The binder covered a largely helical patch on a thioredoxin-like fold domain-containing protein from Planctomycetota. Alanines, a methionine and neighbouring aromatic rings offered nonpolar surface, bordered by acidic side chains and an arginine on a strand. Every structure and outcome described here came from computation, and none from experiment.

Target sequence: MEVQIFGRQNCGKCSSIKHKVEHLIQKLGLGTAATMAFFDMDTADGMAEGAFYDVHEIPTTIIKENGRDLVRWDGEVPDVLELSRYFAAERQAGPARVENAC

Starting binder, the first lead: SLPDMFKEALRQEAKKGDVDSLTALMERINDKYRVIFRGLEAEYFGLVDAGASKGAIEKARQAQIKNKQDLAAVLQVWLDEAAAIREAQANN

Predicted complex (target, then binder):
């Protein structure tokens, strides 16, 4: 799973998204199963990536699975509960987890 | 080469000293590279879905990377020329 964040260096919303994603990856133990990439829209490389995916607003967050778009948020900070569902689904990769009843 | 043609077009447009016209040209260049990217991405996913050889899939991946590198190089010329126009206007 790859998380692409399109933004700028001095962007508070972009920092908020980065921190939320980093926290979820750490909390759910997804250190090798999920990656985060930040694309600086003030650089040629960031702009090229943004042009490919029609990024017109910052922040923009795109979650990809096997290189295909799963979900995106344009010009807004994603809700942390909504984000957590995508990361939780990646960890489980199957039917809902059944807890031991004791 | 295609990226060299676009770089030269941007340098010629920059001589007008108008950042807005230069940016409009860059946006049209972006549109052309996006169409190329969509075709390369479709080819890549088609090979993956068909279970093609690792060599064929890697070649398709490298084509996408080259397309991005070409656009990034063209965008760098736009960035540099736009900055030069703004600097010249700030100094008279």

The binder's second helix laid F37 against target F52 and Y53, and F45 against target G67 and R68. Its R34 and R38 formed salt bridges with target D54, and its D49 with target R68. From the third helix, L71, A72, L75, Q76, W78 and L79 covered the region around target A44, M47 and A48, while K68 paired with target E49.

## Variant 1: D49N and K68T

With D49N and K68T, predicted binding came out far weaker than for the starting design. Both mutations removed a charge used in a salt bridge, to target R68 and E49 respectively, and threonine lacked the long chain that K68 had rested on target F52. No reliable pose emerged, and the two effects could not be separated.

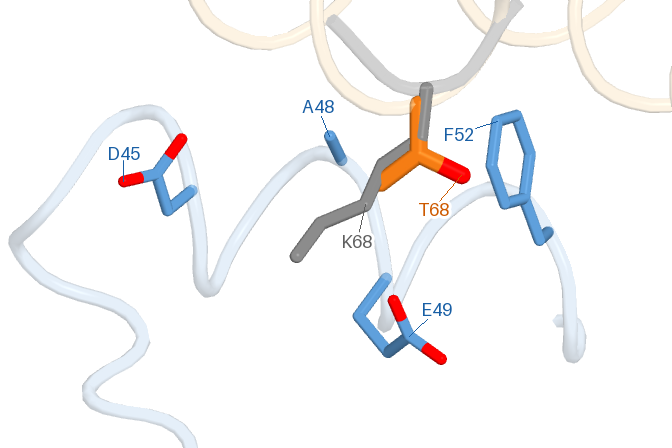
K68T laid onto the earlier design's pose near target D45, A48, E49 and F52, with the old side chain gray, the new one orange and target residues blue. Throughout, dashed lines are the polar contacts of just the one model drawn; the text goes by what most predictions agree on, which may be fewer bonds.

## Variant 2: Q69R

Engineering in Q69R made the binder a looser partner in the prediction. Neither side chain at this third-helix position touched the target consistently, so the contacts did not explain the decline.

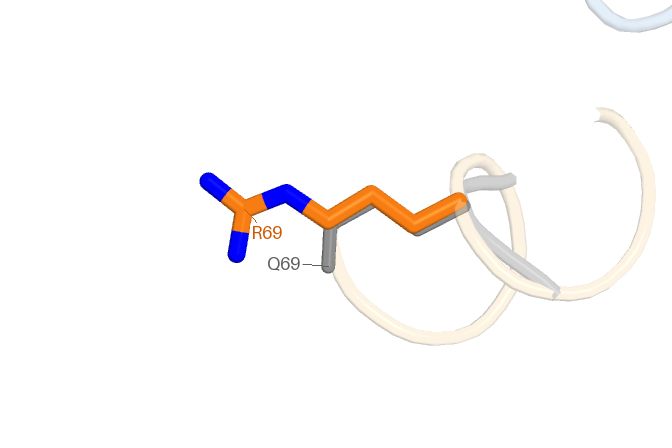
Q69R, with no target residue close enough to draw.

## Variant 3: Y33L, F45M and L71H

With Y33L, F45M and L71H applied, modelled binding was greatly reduced, and the binder could not be placed with confidence. Y33 had only grazed target F52, but F45 had covered target G67 and R68, and L71 had sat on target A48 and F52. Losing the ring at 45 or bringing polar histidine into a nonpolar contact could each have contributed.

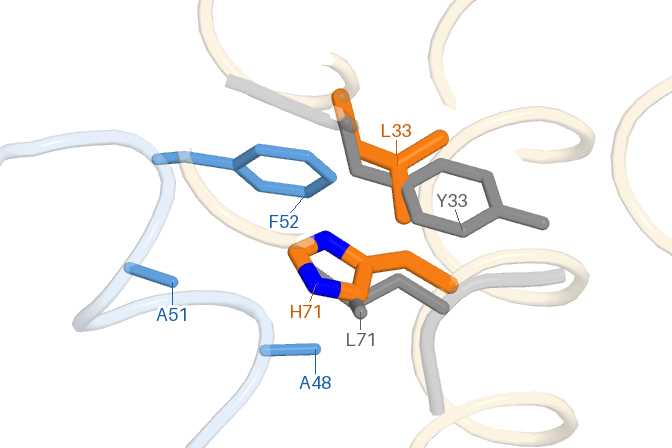
L71H and Y33L beside target A48, A51 and F52.

## Variant 4: K32A and R38K

With K32A and R38K, computed binding came out stronger, and this variant became the current lead. Position 32, on the second helix, made no lasting target contact before or after. Lysine at 38 gave up arginine's salt bridge to target D54 and merely brushed target F52. That bridge was evidently dispensable, though the source of the gain was unclear.

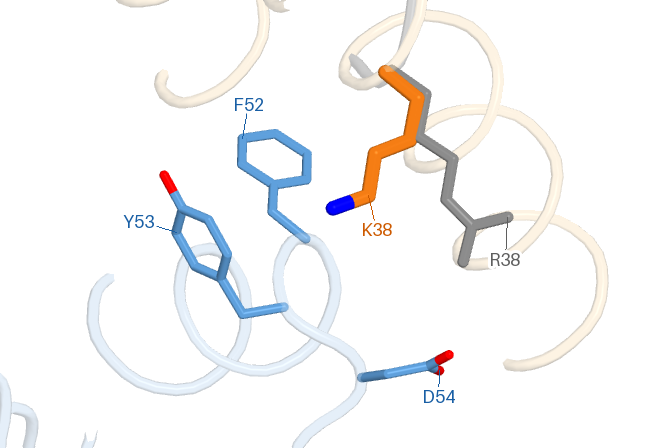
R38K near target F52, Y53 and D54.

## Variant 5: F37L, K38R and N67P

Once F37L, K38R and N67P were introduced, the target was predicted to find the binder a much looser partner. L37 kept target F52 but lost Y53, while binder R34 and L71 both left F52. New contacts with F52 from binder R38 and E41 did not compensate. Proline, which cannot donate a backbone hydrogen bond, may also have disturbed the third helix.

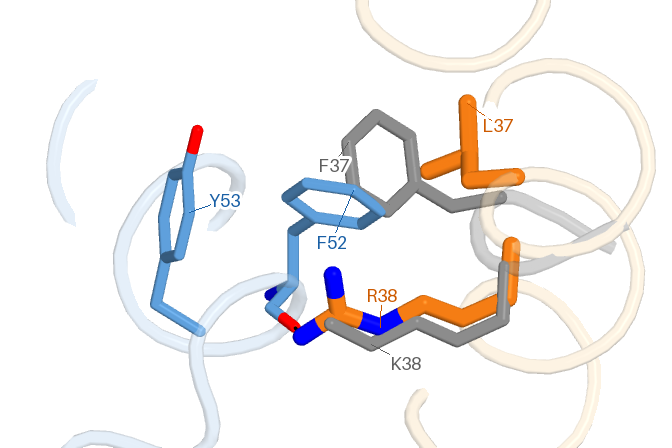
F37L and K38R beside target F52 and Y53.

## Variant 6: F37Y, K68L and L71I

With F37Y, K68L and L71I applied, expected binding fell sharply, leaving no dependable pose. All three positions had bordered target F52. Tyrosine added a hydroxyl and isoleucine moved a branch nearer the backbone, while leucine at 68 removed the charge facing target E49. No single cause was isolated.

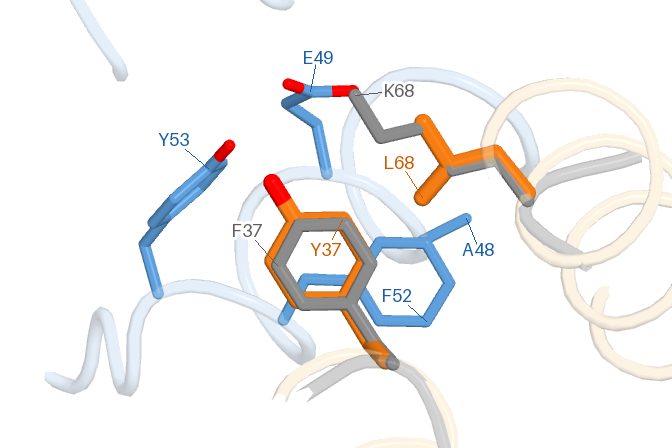
K68L and F37Y laid onto the earlier design's pose, with target A48, E49, F52 and Y53.

## Variant 7: G55A

With G55A, predicted binding came out about equal to the current lead's, and the mutation was not kept. Alanine generally suits a helix better than glycine, but neither engaged the target from this third-helix site.

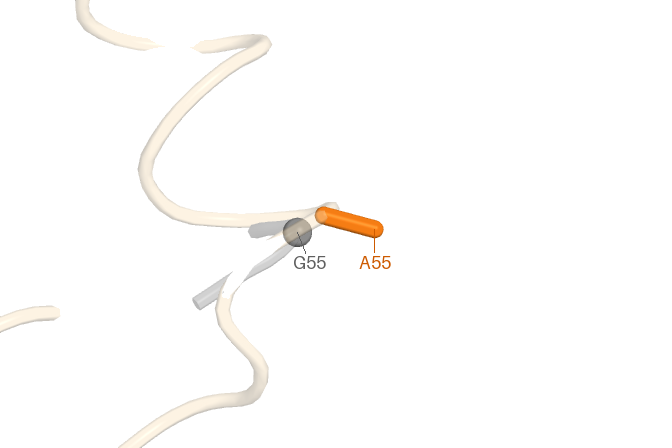
G55A, with no target residue within drawing range.

## Variant 8: K68F

Engineering in K68F gave a far looser modelled partner, with no credible pose. Lysine had done double duty, laying its hydrocarbon chain on target F52 and offering its charged tip to target E49. A rigid, neutral ring could not form that salt bridge. This lone mutation suggested that losing K68 might also have sufficed to undermine variants 1 and 6.

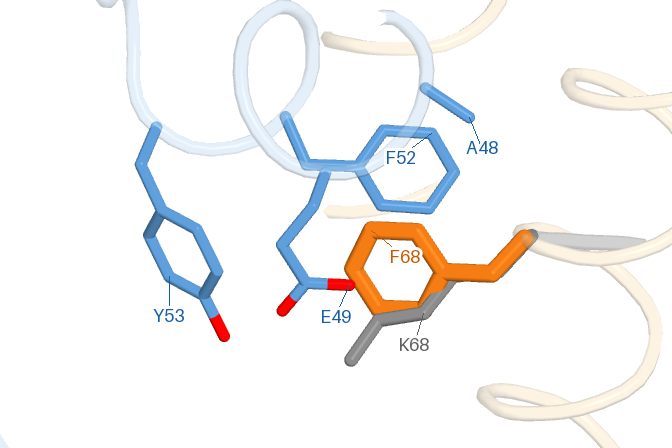
K68F laid onto the earlier design's pose, with target A48, E49, F52 and Y53.

## Variant 9: F37Y, N67F and L75Q

With F37Y, N67F and L75Q applied, computed binding was greatly reduced. Yet Y37 added a hydrogen bond to target Y53, F67 settled on target F52, and binder L79 reached target T43. Q75 still met target A44, M47 and A48, but placing an amide on that nonpolar patch may have cost more than the new contacts returned.

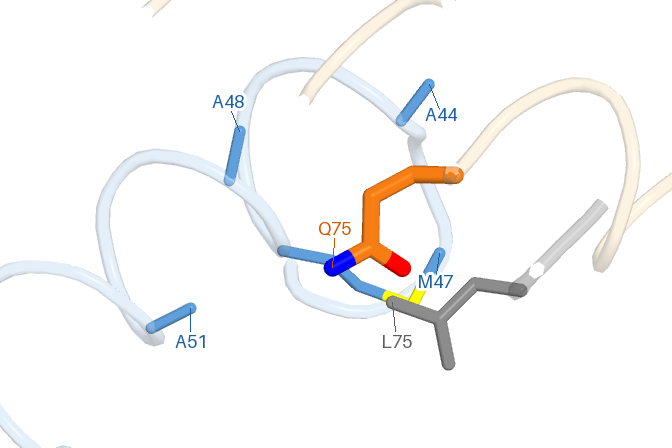
L75Q against target A44, M47, A48 and A51.

## Variant 10: G46S

With G46S, expected binding roughly matched the current lead's, which stayed in place. Although next to binder F45 on the second helix, neither glycine nor serine held a contact with the target.

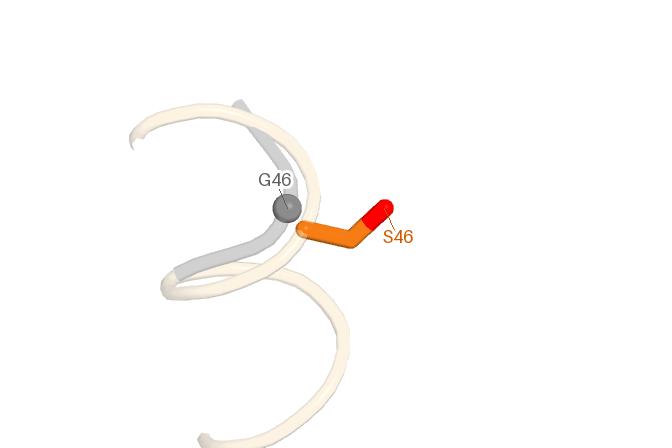
G46S, with no target residue near enough to show.

## Variant 11: A72N

Building in A72N yielded a looser partner in the model. Alanine had fitted against target D45, whereas asparagine lay on target A44, and binder K68 picked up a salt bridge to D45 and contact with target A48. The larger, polar side chain may have fitted poorly where the helices approached closely.

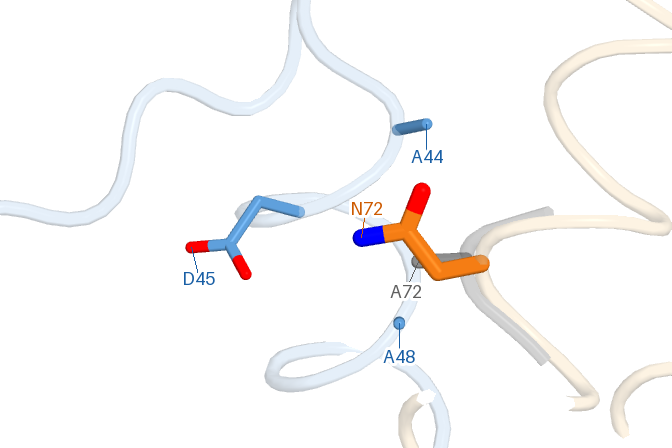
A72N beside target A44, D45 and A48.

## Variant 12: K38V

With K38V applied, predicted binding dropped steeply. Lysine had touched target F52 only lightly and valine made no persistent contact, too small a difference to account for the drop. Losing positive charge near target D54, or valine's poorer fit to a helix, might have mattered.

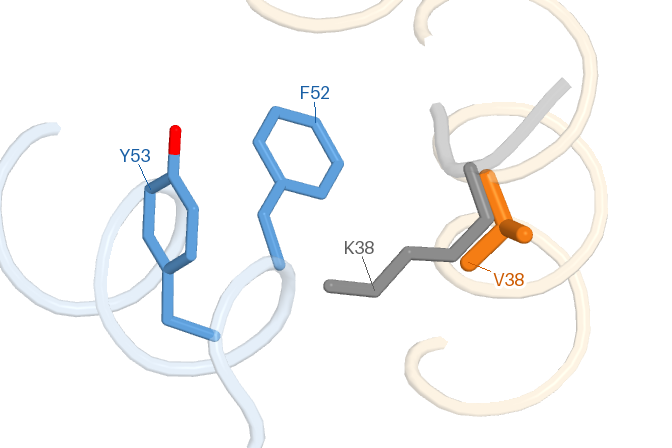
K38V near target F52 and Y53.

## Variant 13: F45H and L71F

With F45H and L71F, modelled binding came out far weaker, and the pose became uncertain. Histidine offered target G67 and R68 a smaller, more polar ring, while phenylalanine may have crowded target A48 and F52. As in variant 3, both positions changed together, so their roles remained entangled.

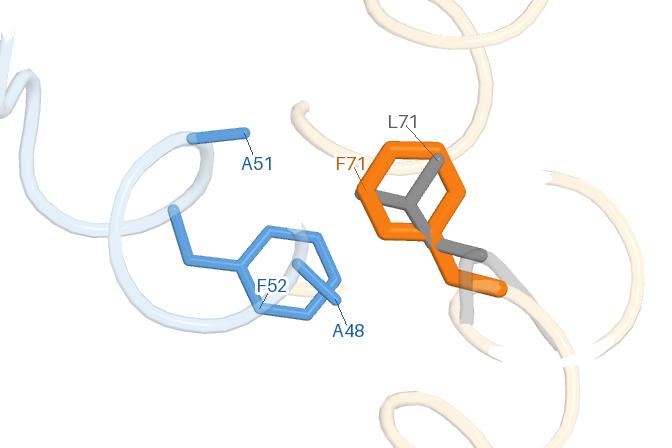
L71F beside target A48, A51 and F52.

## Variant 14: Q12E, N30T and G55A

With Q12E, N30T and G55A engineered in, the target was predicted to find a tighter partner, and all three passed into the new lead. Positions 12, on the first helix, and 55 stayed clear of the target, and T30 touched target A51 less than asparagine had. Binder K38 gained a hydrogen bond to the backbone of target F52, while R34 stopped packing against target F52 and D54. G55A alone had changed little, but no mutation could be credited individually.

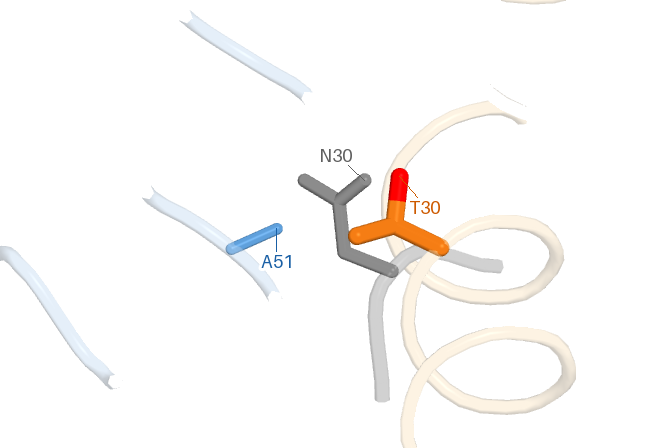
N30T beside target A51.

## Variant 15: D4E

With D4E applied, computed binding was essentially maintained, and the current lead stood. The swap preserved the charge at a first-helix position that did not engage the target.

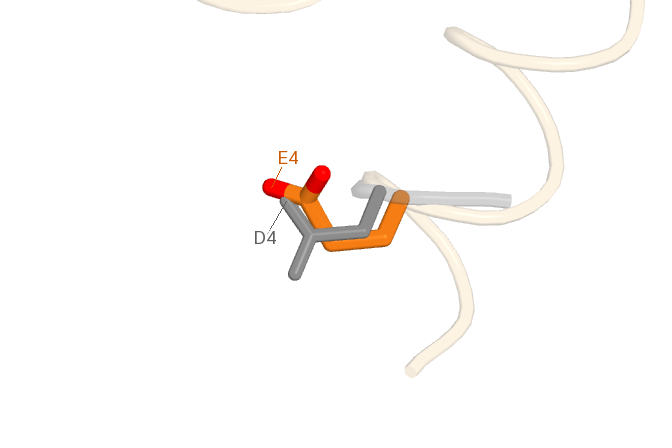
D4E, with no target residue close enough to appear.

## Variant 16: E41R

With E41R, predicted binding came out stronger, making this the current lead. Glutamate had only skimmed target Y53 and G67 from the second helix. Arginine lay against target F52 and hydrogen-bonded to its backbone, as K38 now ceased to do. Binder R34 moved its backbone hydrogen bond from target A51 to V55 and packed against A51 and H56, while F37 lost target Y53. Arginine's reach and hydrogen-bond donors probably suited this site, and its charge may have complemented the acidic surroundings.

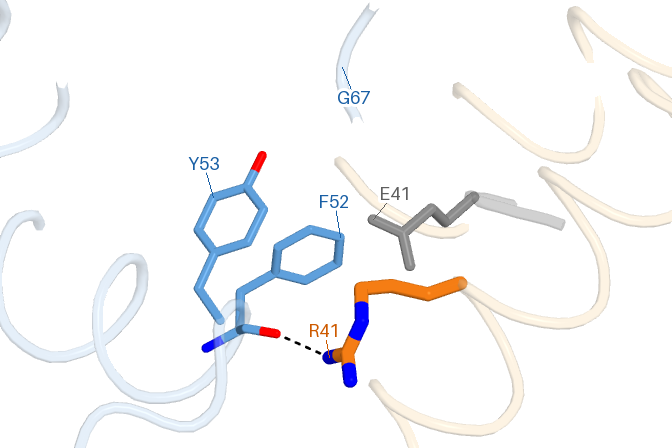
E41R with target F52, Y53 and G67.

## Variant 17: F37M and L75W

Introducing F37M and L75W made for a looser computed partner. M37 kept target F52 but lost A51, and W75 met the same target residues as leucine despite its bulk. Binder R34 withdrew from target V55 and H56, and R41 stopped packing on F52, though it gained a hydrogen bond to target Y53. Either mutation could have shifted the fit.

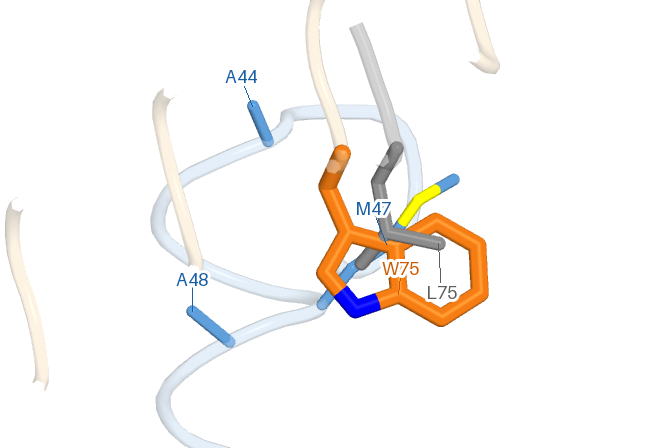
L75W against target A44, M47 and A48.

## Variant 18: M26Y and K68L

With M26Y and K68L applied, expected binding was greatly reduced, and no trustworthy pose was found. M26, on the second helix, had made no regular target contact. Losing the K68 salt bridge to target E49 was the likelier cause, since every replacement of that lysine had coincided with an uncertain pose.

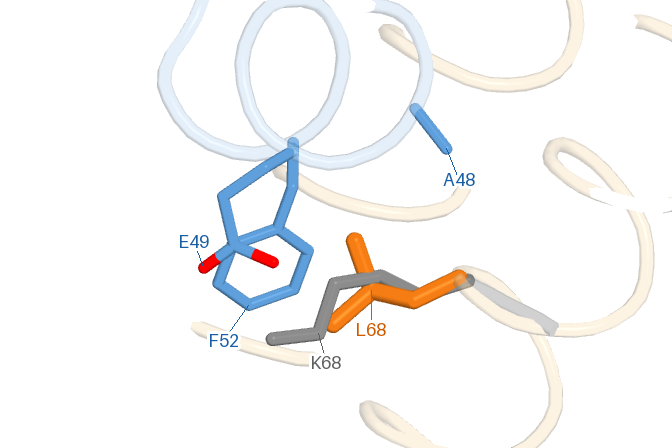
K68L laid onto the earlier design's pose, with target A48, E49 and F52.

## Variant 19: F37R and Q64H

With F37R and Q64H, modelled binding came out weaker than for the current lead. R37 packed on target F52 and Y53 and hydrogen-bonded to the F52 backbone, while binder R41 lost its own bond there and R34 left target V55 and H56. On the third helix, H64 kept F52 and reached the target's terminal A101 and C102. Such tail contacts may have been worth less than those displaced.

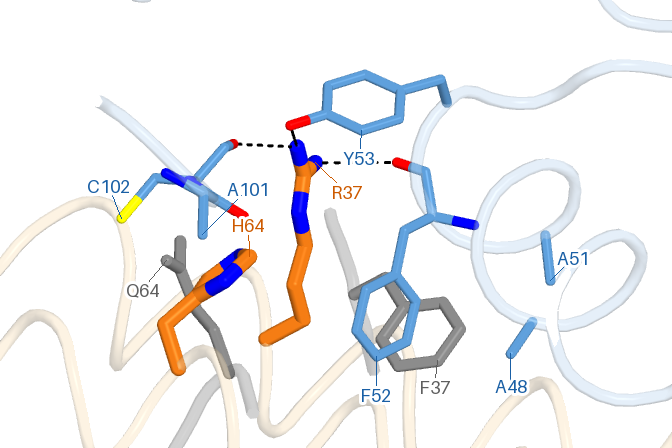
F37R and Q64H with target A48, A51, F52, Y53, A101 and C102.

## What the predictions favored

The best design was variant 16, carrying Q12E, N30T, K32A, R38K, E41R and G55A. Its predicted binding was far better than the starting design's, and its interface was modelled with confidence.

Final sequence: SLPDMFKEALREEAKKGDVDSLTALMERITDAYRVIFKGLRAEYFGLVDAGASKAAIEKARQAQIKNKQDLAAVLQVWLDEAAAIREAQANN

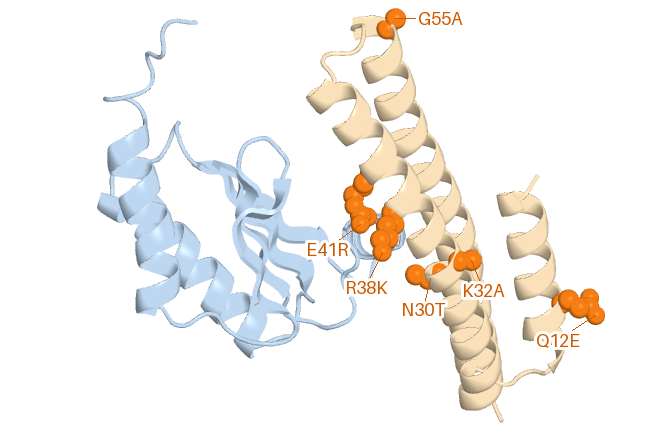
The final complex, with the target pale blue, the binder pale orange and side chains that differ from the start as orange spheres.

The predictions favored surrounding target F52 with binder F37, R41, Q64 and K68. The clearest preferences were for long, positive side chains: lysine at 68 to pair with target E49, arginine at 41 to reach the F52 backbone, and lysine over valine at 38. Binder R34 and D49 supplied salt bridges to target D54 and R68, though neither was tested alone.

The favored designs also kept phenylalanine at 37 and 45, and leucine at 71 and 75, with W78 and L79 completing the cover over the target's alanine and methionine patch. Replacements at 37, 45, 71 and 75 always fared worse, but only ever came alongside other mutations. The predictions argued against a neutral residue at 68, asparagine in place of the small A72, and arginine at 69, and extra contacts alone were no assurance of a better design.